# Fitting a nanobody to the strands of a virion protein

A site made largely of beta strands poses an awkward chemical problem. Backbone groups need hydrogen-bond partners at precise angles, while acidic, polar and greasy side chains sit close together, each suited to different company. A nanobody faced such a site on a virion structural protein from Waedenswilvirus.

Every effect on binding here is a computed judgment of a predicted structure, with nothing measured.

Target sequence: MTQITFKRGSTFAYRIEIPSSFKDGYFASWEVYAQLRQARNDQGDGLIANLTAEWDSLTKTRAVLIGHPVTKHWPLGEAELDIVFVSSDGFKVSSETITVKIERGITR

Starting nanobody: EVQLVESGGGVVQPGGSLRLSCVASRIIVSFSKMAWYRQTPGNQRDWLATIYAFRGEAYADSVKGRFTVSRDNAKNTVYLQMNSLRPEDTALYYCRDKTGQYWGQGTLVTVSS

Folding the sequences together gives this model.
């Protein structure tokens, strides 16, 4: 998944699958973190939200569940997120970037 | 400004129980990874328990069966129920929002022997 179109005001909730080339439990004991930031940021950090990021199963580690409950004030336009994986030894890797187009909802 | 305020610490005899509370503002605890840590003088903060947003809980081996983490979504509060307390449980106890990486100020628990 490399692009999401999201209507603000909804609950932000997505399941990000770990590629099948990784066996079940490959990331056991790894922590996951995710942030959503404005895609175009000339000066600051552009942080929109610290996203909840959790494994679907602490033992199988097949997917990362990401979310945020309150989105009605999120800026419209292009944003980006990735997932940072941190091992128990402190080794860090990042997923590929996912683009998020934040739009207004029609139903209010 | 996220704010985490712990309370419920105090002095208790060995074998006793305490319930710690962590009231959160400007985050929603049901959508956050919330955790409890403790610290003794001269040592790093030790992880005790995590309550996950989408899943259950996890515990350090040293507290399994004695401590229970829970939350009350209506009060935006996370709890740590501590049973069968021992003198080695004496510490400053911290609530943490692991999602946003915020800490509370801590509440002191003393188990007098």
């Amino acid at each position: 998944m490399t692009q999401i179109t999201f209507k603000r005001g909804s609950t932000f909730a997505y399941r990000i699958e770990i590629p099948s080339s990784f066996k079940d439990g490959y990331f056991a004991s790894w922590e996951v973190y995710a942030q959503l930031r404005q895609a175009r940021n000339d000066q600051g950090d552009g942080l929109i939200a610290n996203l909840t990021a959790e494994w679907d199963s602490l033992t199988k580690t097949r997917a990362v569940l990401i979310g945020h409950p309150v989105t009605k004030h999120w800026p419209l336009g292009e944003a980006e997120l990735d997932i940072v994986f941190v091992s128990s030894d402190g080794f860090k890797v990042s997923s590929e970037t996912i683009t998020v187009k934040i739009e207004r909802g029609i139903t209010r | 400004e996220v704010q985490l305020v712990e309370s419920g610490g105090g002095v208790v005899q060995p074998g006793g129980s305490l319930r710690l509370s962590c009231v959160a503002s400007r985050i929603i605890v049901s959508f956050s990874k919330m955790a409890w840590y403790r610290q003794t003088p001269g040592n790093q903060r030790d992880w005790l328990a995590t309550i996950y947003a989408f899943r259950g809980e996890a515990y350090a081996d040293s507290v399994k069966g004695r401590f229970t983490v829970s939350r009350d979504n209506a009060k935006n509060t996370v709890y740590l129920q501590m049973n069968s307390l021992r003198p080695e449980d004496t510490a400053l106890y911290y609530c943490r929002d692991k999602t946003g990486q915020y800490w509370g100020q801590g509440t002191l628990v003393t188990v007098s022997s």

Numbering runs sequentially along each chain, with no antibody scheme. Mutations were always in the binder, and each mutant was built from and compared with the baseline, the best design up to that point.

## The aromatic residues and their neighbors

The first mutation was Y to M at position 52, in CDR2, where the tyrosine rested against target E54 and L58. Predicted affinity fell relative to the baseline. The mutant could not be placed reliably, perhaps because a flexible chain replaced a flat ring poorly.

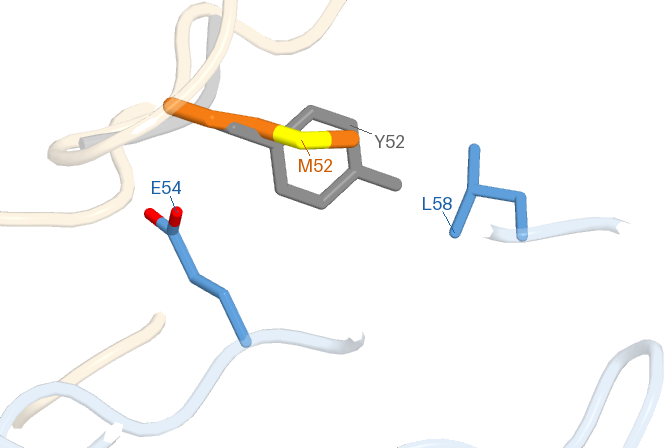
Y to M at position 52 near target E54 and L58, with the old side chain gray, the new one orange and target residues blue. Here and below, any dashes link polar atoms that lie close in one sampled model; the text counts only contacts that most of the models share.

Next came F to S at position 31, F to N at 54 and T to M at 99. Binder F31, in CDR1, lay against target T11, H68 and P69; binder F54 covered target T52, E54 and L65; and binder T99, in CDR3, touched target N50. The modelled complex appeared less stable. Its pose was uncertain, though losing both rings plausibly cost nonpolar contact.

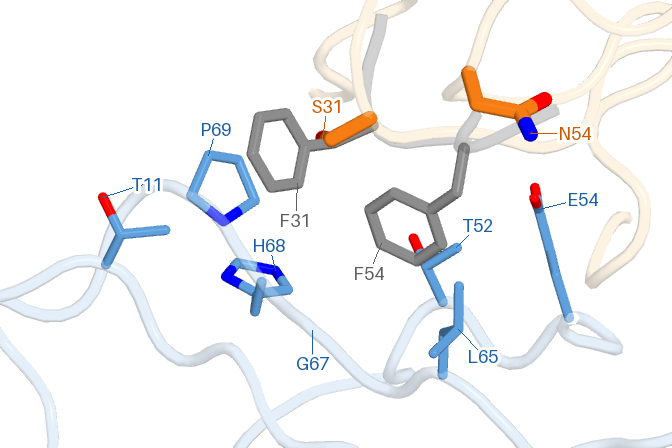
F to S at 31 and F to N at 54, overlaid on the earlier pose near target T52, L65 and P69.

Y to L at position 52, beside target E54 and L58, was paired with T to S at 99, beside target N50. Of the two designs, the baseline was the better predicted binder. Both side chains shrank, but without a dependable pose neither could be singled out.

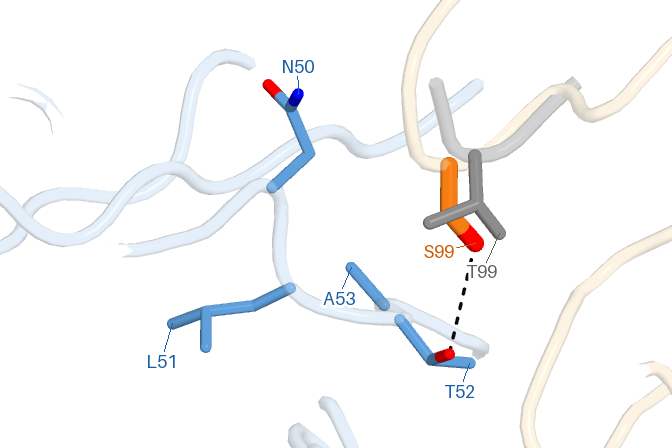
T to S at 99 near target N50, L51, T52 and A53.

S to Y at position 32, which grazed target T52, came with F to Y at 54, over target T52, E54 and L65. The pair weakened predicted binding. No clear arrangement emerged; crowding at 32 or a poorly accommodated hydroxyl at 54 were both possible.

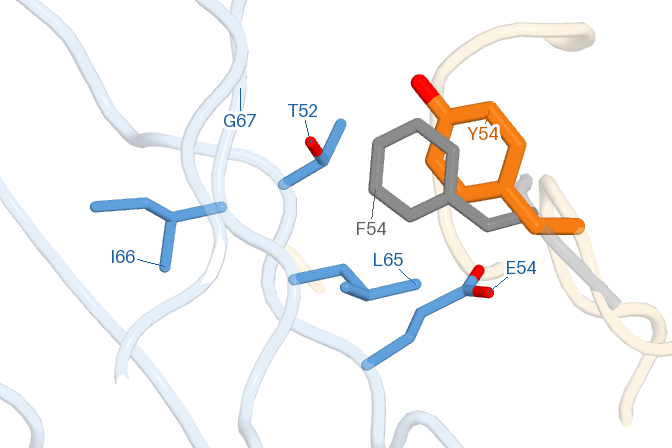
F to Y at 54 near target T52, E54 and L65.

Y to I at position 52 tested the contact with target E54 and L58 again. The computed result was weaker binding, with an unresolved pose. Taken with methionine, this suggested that greasiness alone could not replace tyrosine.

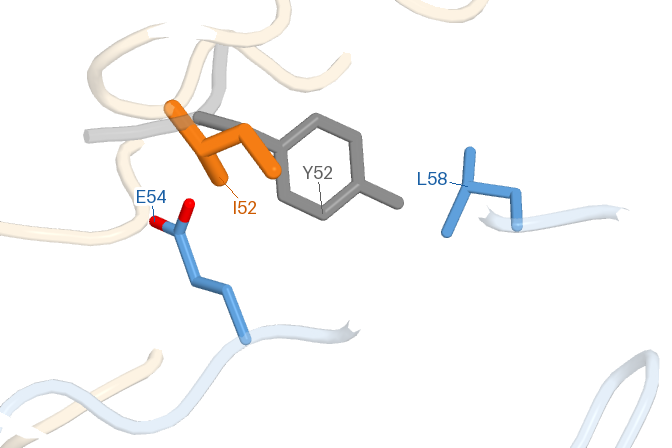
Y to I at 52, overlaid on the earlier pose near target E54 and L58.

Another mutant combined S to N at position 32, R to K at 55 and Y to N at 102. The old residues only brushed the target, at T52, E54 through D56, and N50 respectively. Predicted affinity decreased. The mutant had no trustworthy placement, and such faint original contacts did not explain the loss.

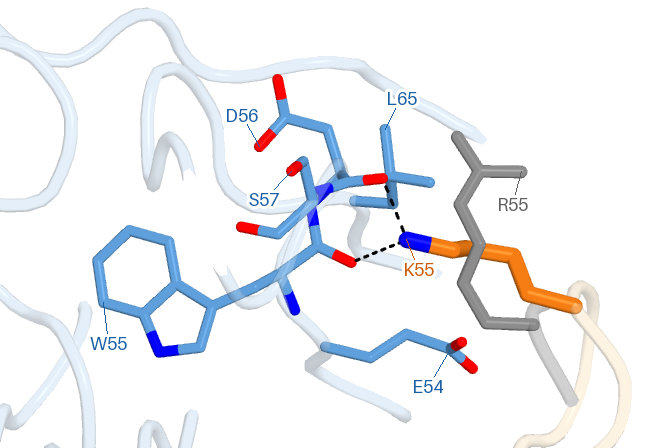
R to K at 55 near target E54, W55 and D56.

F to L at position 31, against target T11, H68 and P69, accompanied Y to F at 52, against target E54 and L58. This complex appeared less stable in the model. With its pose in doubt, either the missing ring or the missing hydroxyl could have mattered.

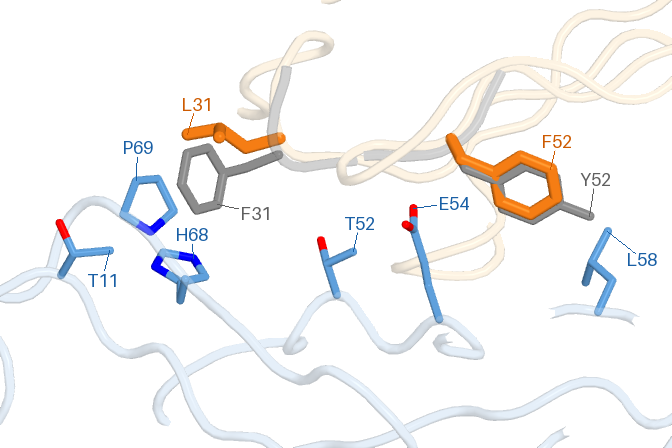
F to L at 31 and Y to F at 52 near target E54, L58, H68 and P69.

## Along the target strand around E54

R to H at position 55, which skimmed target E54 through D56, joined G to T at 100 and Y to N at 102, both marginally touching target N50. Neither mutant nor baseline was clearly the better predicted binder. Binder H55 hydrogen-bonded to the target W55 backbone and leaned on target D56, and binder T100 met target N50. However, binder N102 made no lasting contact and binder K33 left target E54, so gains and losses may have cancelled. The baseline stayed.

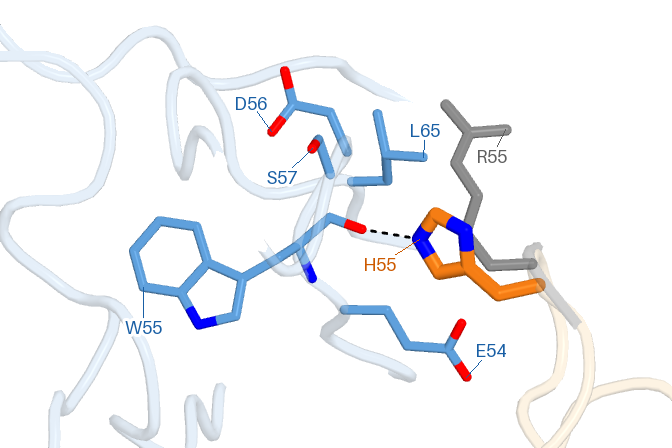
R to H at 55 near target E54, W55 and D56.

F to W at position 54, over target T52, E54 and L65, was combined with R to T at 55, loosely beside target E54 through D56. Together they greatly strengthened predicted binding and became the baseline.

Binder W54 extended its reach to target I66 and G67. Binder T55 hydrogen-bonded to target E54 through both backbone and side chain, and to the target W55 backbone. Binder T99 also gained a hydrogen bond to target T52, while binder K33 lost its salt bridge to target E31 and its contact with target E54. A broader ring and a short polar neighbor probably suited this strand, though their contributions were not separated.

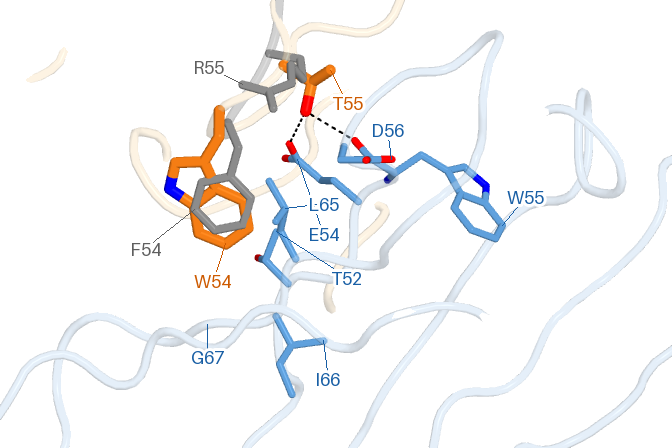
F to W at 54 and R to T at 55 near target E54, W55, L65, I66 and G67.

## CDR3 at target E31 and N50

K to D at position 98 reversed the charge of a residue that formed a salt bridge with target E31. Computed binding was much weaker. Binder D98 merely grazed target Y33, and a likely cause was trading attraction to the glutamate for repulsion.

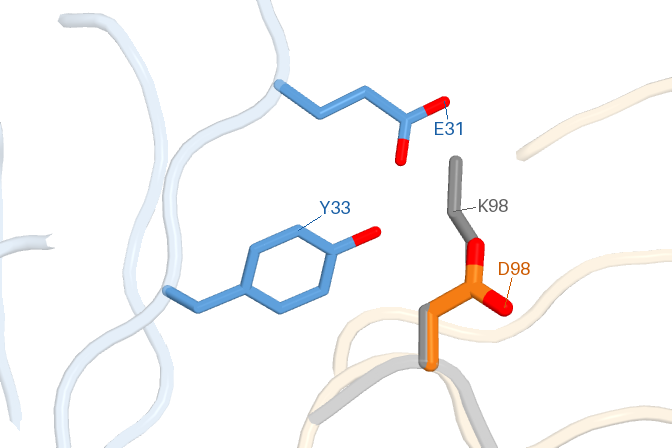
K to D at 98 near target E31 and Y33.

A to N at position 58, in faint contact with target L58, came with T to S at 99, which touched target N50 and hydrogen-bonded to target T52. Predicted affinity dropped. Binder N58 settled against target L58, but binder S99 only skimmed target N50 through A53, and binder W54 lost target G67. Looser packing at 99 may have outweighed the new contact.

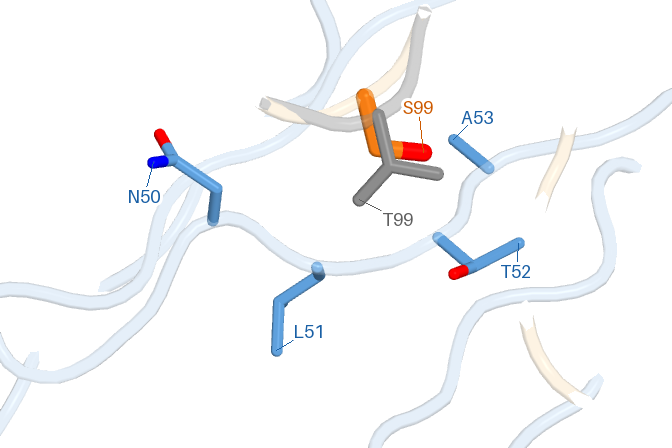
T to S at 99 near target N50 through A53.

T to V at position 99 swapped a hydroxyl for a methyl at that same spot by target N50 and T52. The modelled complex appeared more stable, and this mutant became the baseline. Valine kept both packing contacts without the hydrogen bond, although binder W54 lost target G67. A compact, branched, nonpolar side chain apparently served better here than a polar one.

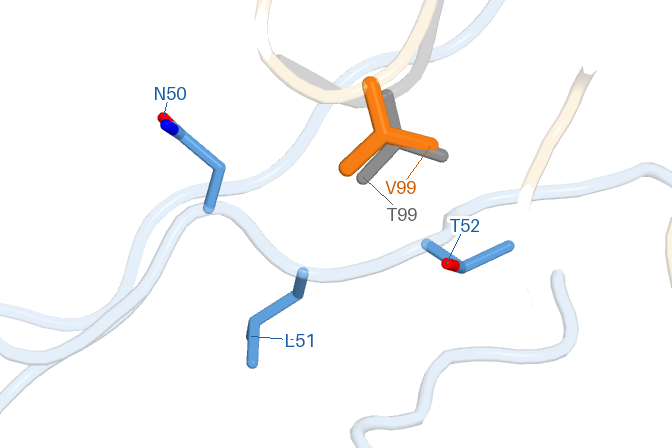
T to V at 99 near target N50, L51 and T52.

## Across the three loops

The next mutant carried F to L at position 31, Y to S at 52 and W to Y at 54. These rings had covered target T11 and G67 through P69; E54 and L58; and T52, E54 and L65, respectively. The baseline was by far the better predicted binder. No convincing pose remained, plausibly because so much aromatic surface went at once.

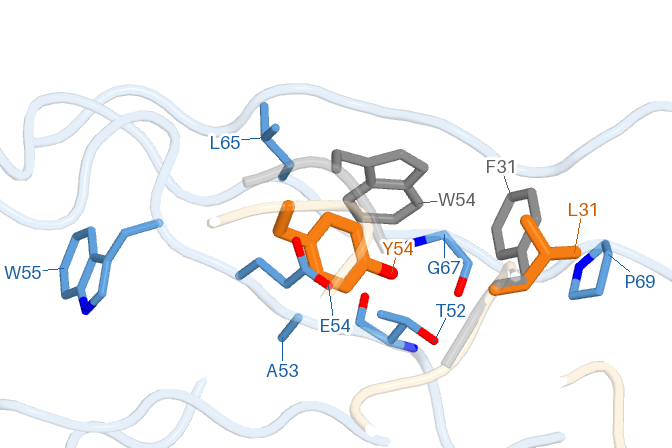
F to L at 31 and W to Y at 54, overlaid on the earlier pose near target T52, L65 and P69.

Y to L at position 52, A to S at 53 and T to V at 55 altered the stretch that lay against target E54 and L58 and hydrogen-bonded to target E54 and W55. They sharply weakened predicted binding. The pose was unreliable, but valine could not supply threonine's side-chain hydrogen bonds, a possible cost on top of losing tyrosine.

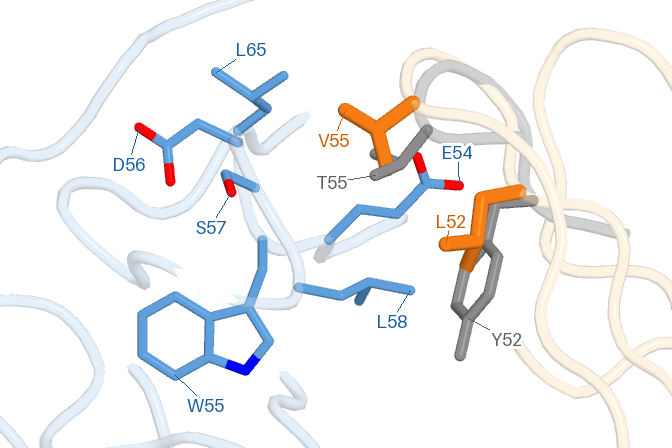
Y to L at 52 and T to V at 55 near target E54, W55 and L58.

F to W at position 31, against target T11 and G67 through P69, joined K to R at 98, paired with target E31, and G to N at 100, just touching target N50. Computed binding was tighter, making this the baseline. Binder W31 kept the same partners, binder R98 kept the salt bridge, and binder N100 added a hydrogen bond to target N50. That bond or the larger ring may have helped, but none of the mutations was tested alone.

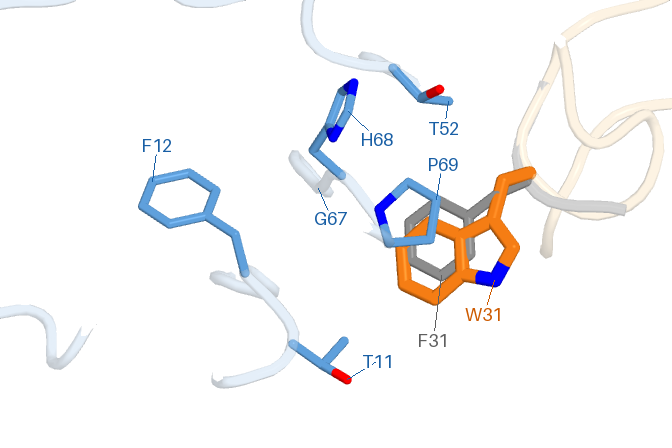
F to W at 31 near target T11, G67, H68 and P69.

Y to F at position 52, on target E54 and L58, was paired with W to L at 54, on target T52, E54, L65 and I66. Predicted affinity fell steeply. Binder F52 retained its partners, whereas binder L54 kept only target L65 and the backbone bond to target E54. Binder T55 gained target D56 but lost its bond to target W55, and binder K33 slipped off target E54. Leucine was probably too small for this patch.

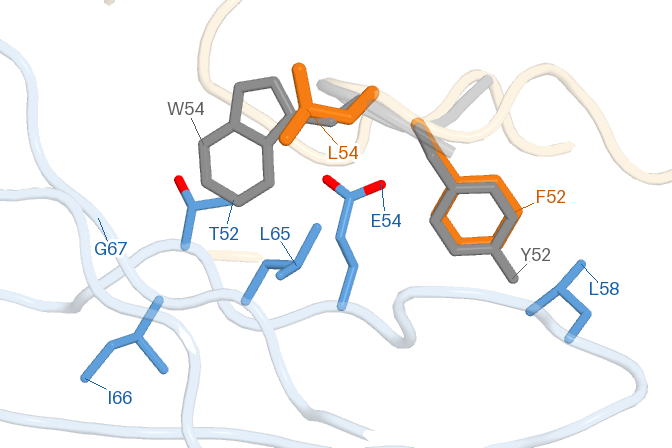
W to L at 54 and Y to F at 52 near target T52, E54, L58, L65 and I66.

Y to F at position 52, on target E54 and L58, returned with R to N at 98, paired with target E31, and V to F at 99, on target N50 and T52. The modelled complex appeared far less stable. Binder F52 again held its contacts, but the salt bridge vanished, binder F99 lost target T52, and binder N100 lost its hydrogen bond. Lost charge and excess bulk were both plausible causes.

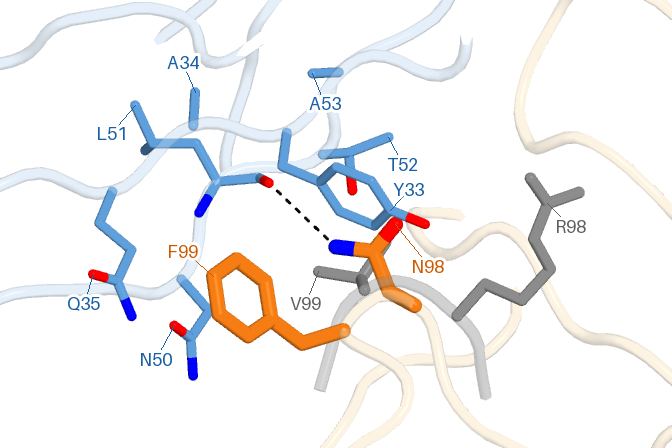
R to N at 98 and V to F at 99 near target Y33, N50 and T52.

T to F at position 55 replaced a residue hydrogen-bonded to target E54 and W55. Of the two, the baseline was the better predicted binder. The ring lay against target D56 and L65, but that packing apparently could not repay the lost hydrogen bonds.

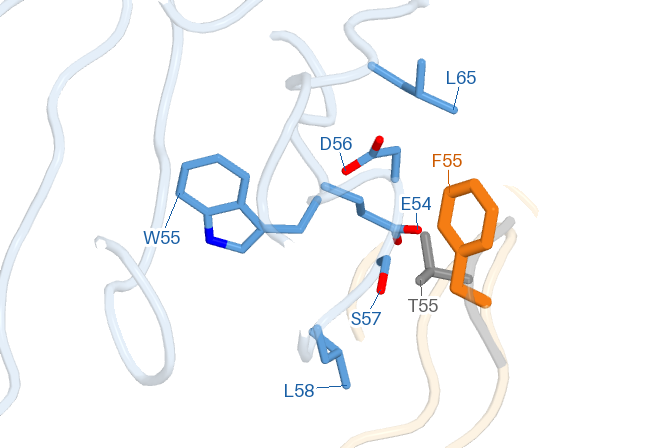
T to F at 55 near target E54, W55, D56 and L65.

## What this target wants

The best design carried W31, W54, T55, R98, V99 and N100 as its mutations. It had a confidently modelled interface and was predicted to bind far better than the start.

Final nanobody: EVQLVESGGGVVQPGGSLRLSCVASRIIVSWSKMAWYRQTPGNQRDWLATIYAWTGEAYADSVKGRFTVSRDNAKNTVYLQMNSLRPEDTALYYCRDRVNQYWGQGTLVTVSS

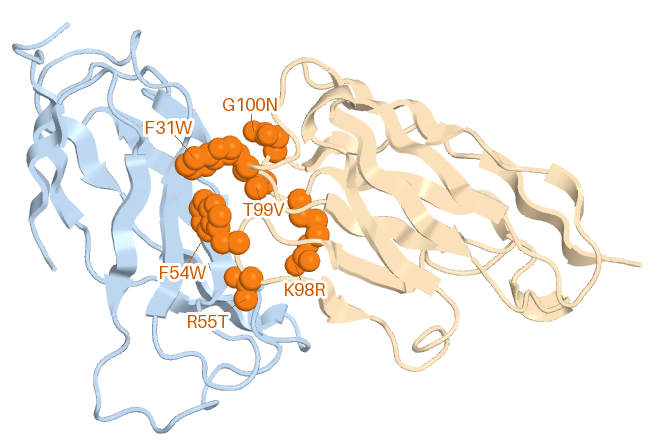
The final complex, with the target pale blue, the binder pale orange and the changed side chains as orange spheres.

The predictions favored broad aromatic residues on the binder: tryptophan at 31 against target T11 and G67 through P69, tyrosine at 52 against target E54 and L58, and tryptophan at 54 across target T52, E54, L65 and I66. Backbone hydrogen bonds from binder positions 53 to 55 held target E54, supported by threonine's hydroxyl at 55. In CDR3, they favored a positive charge at 98 for target E31, compact valine at 99, and possibly asparagine at 100 for target N50. Binder I28 and K33, never varied, completed the interface.

The clearest things to avoid, each predicted to hurt on its own, were methionine or isoleucine at 52, phenylalanine at 55 and aspartate at 98. Smaller residues at 31 or 54, and serine or bulky residues at 99, also fared poorly, but were only tested alongside other mutations.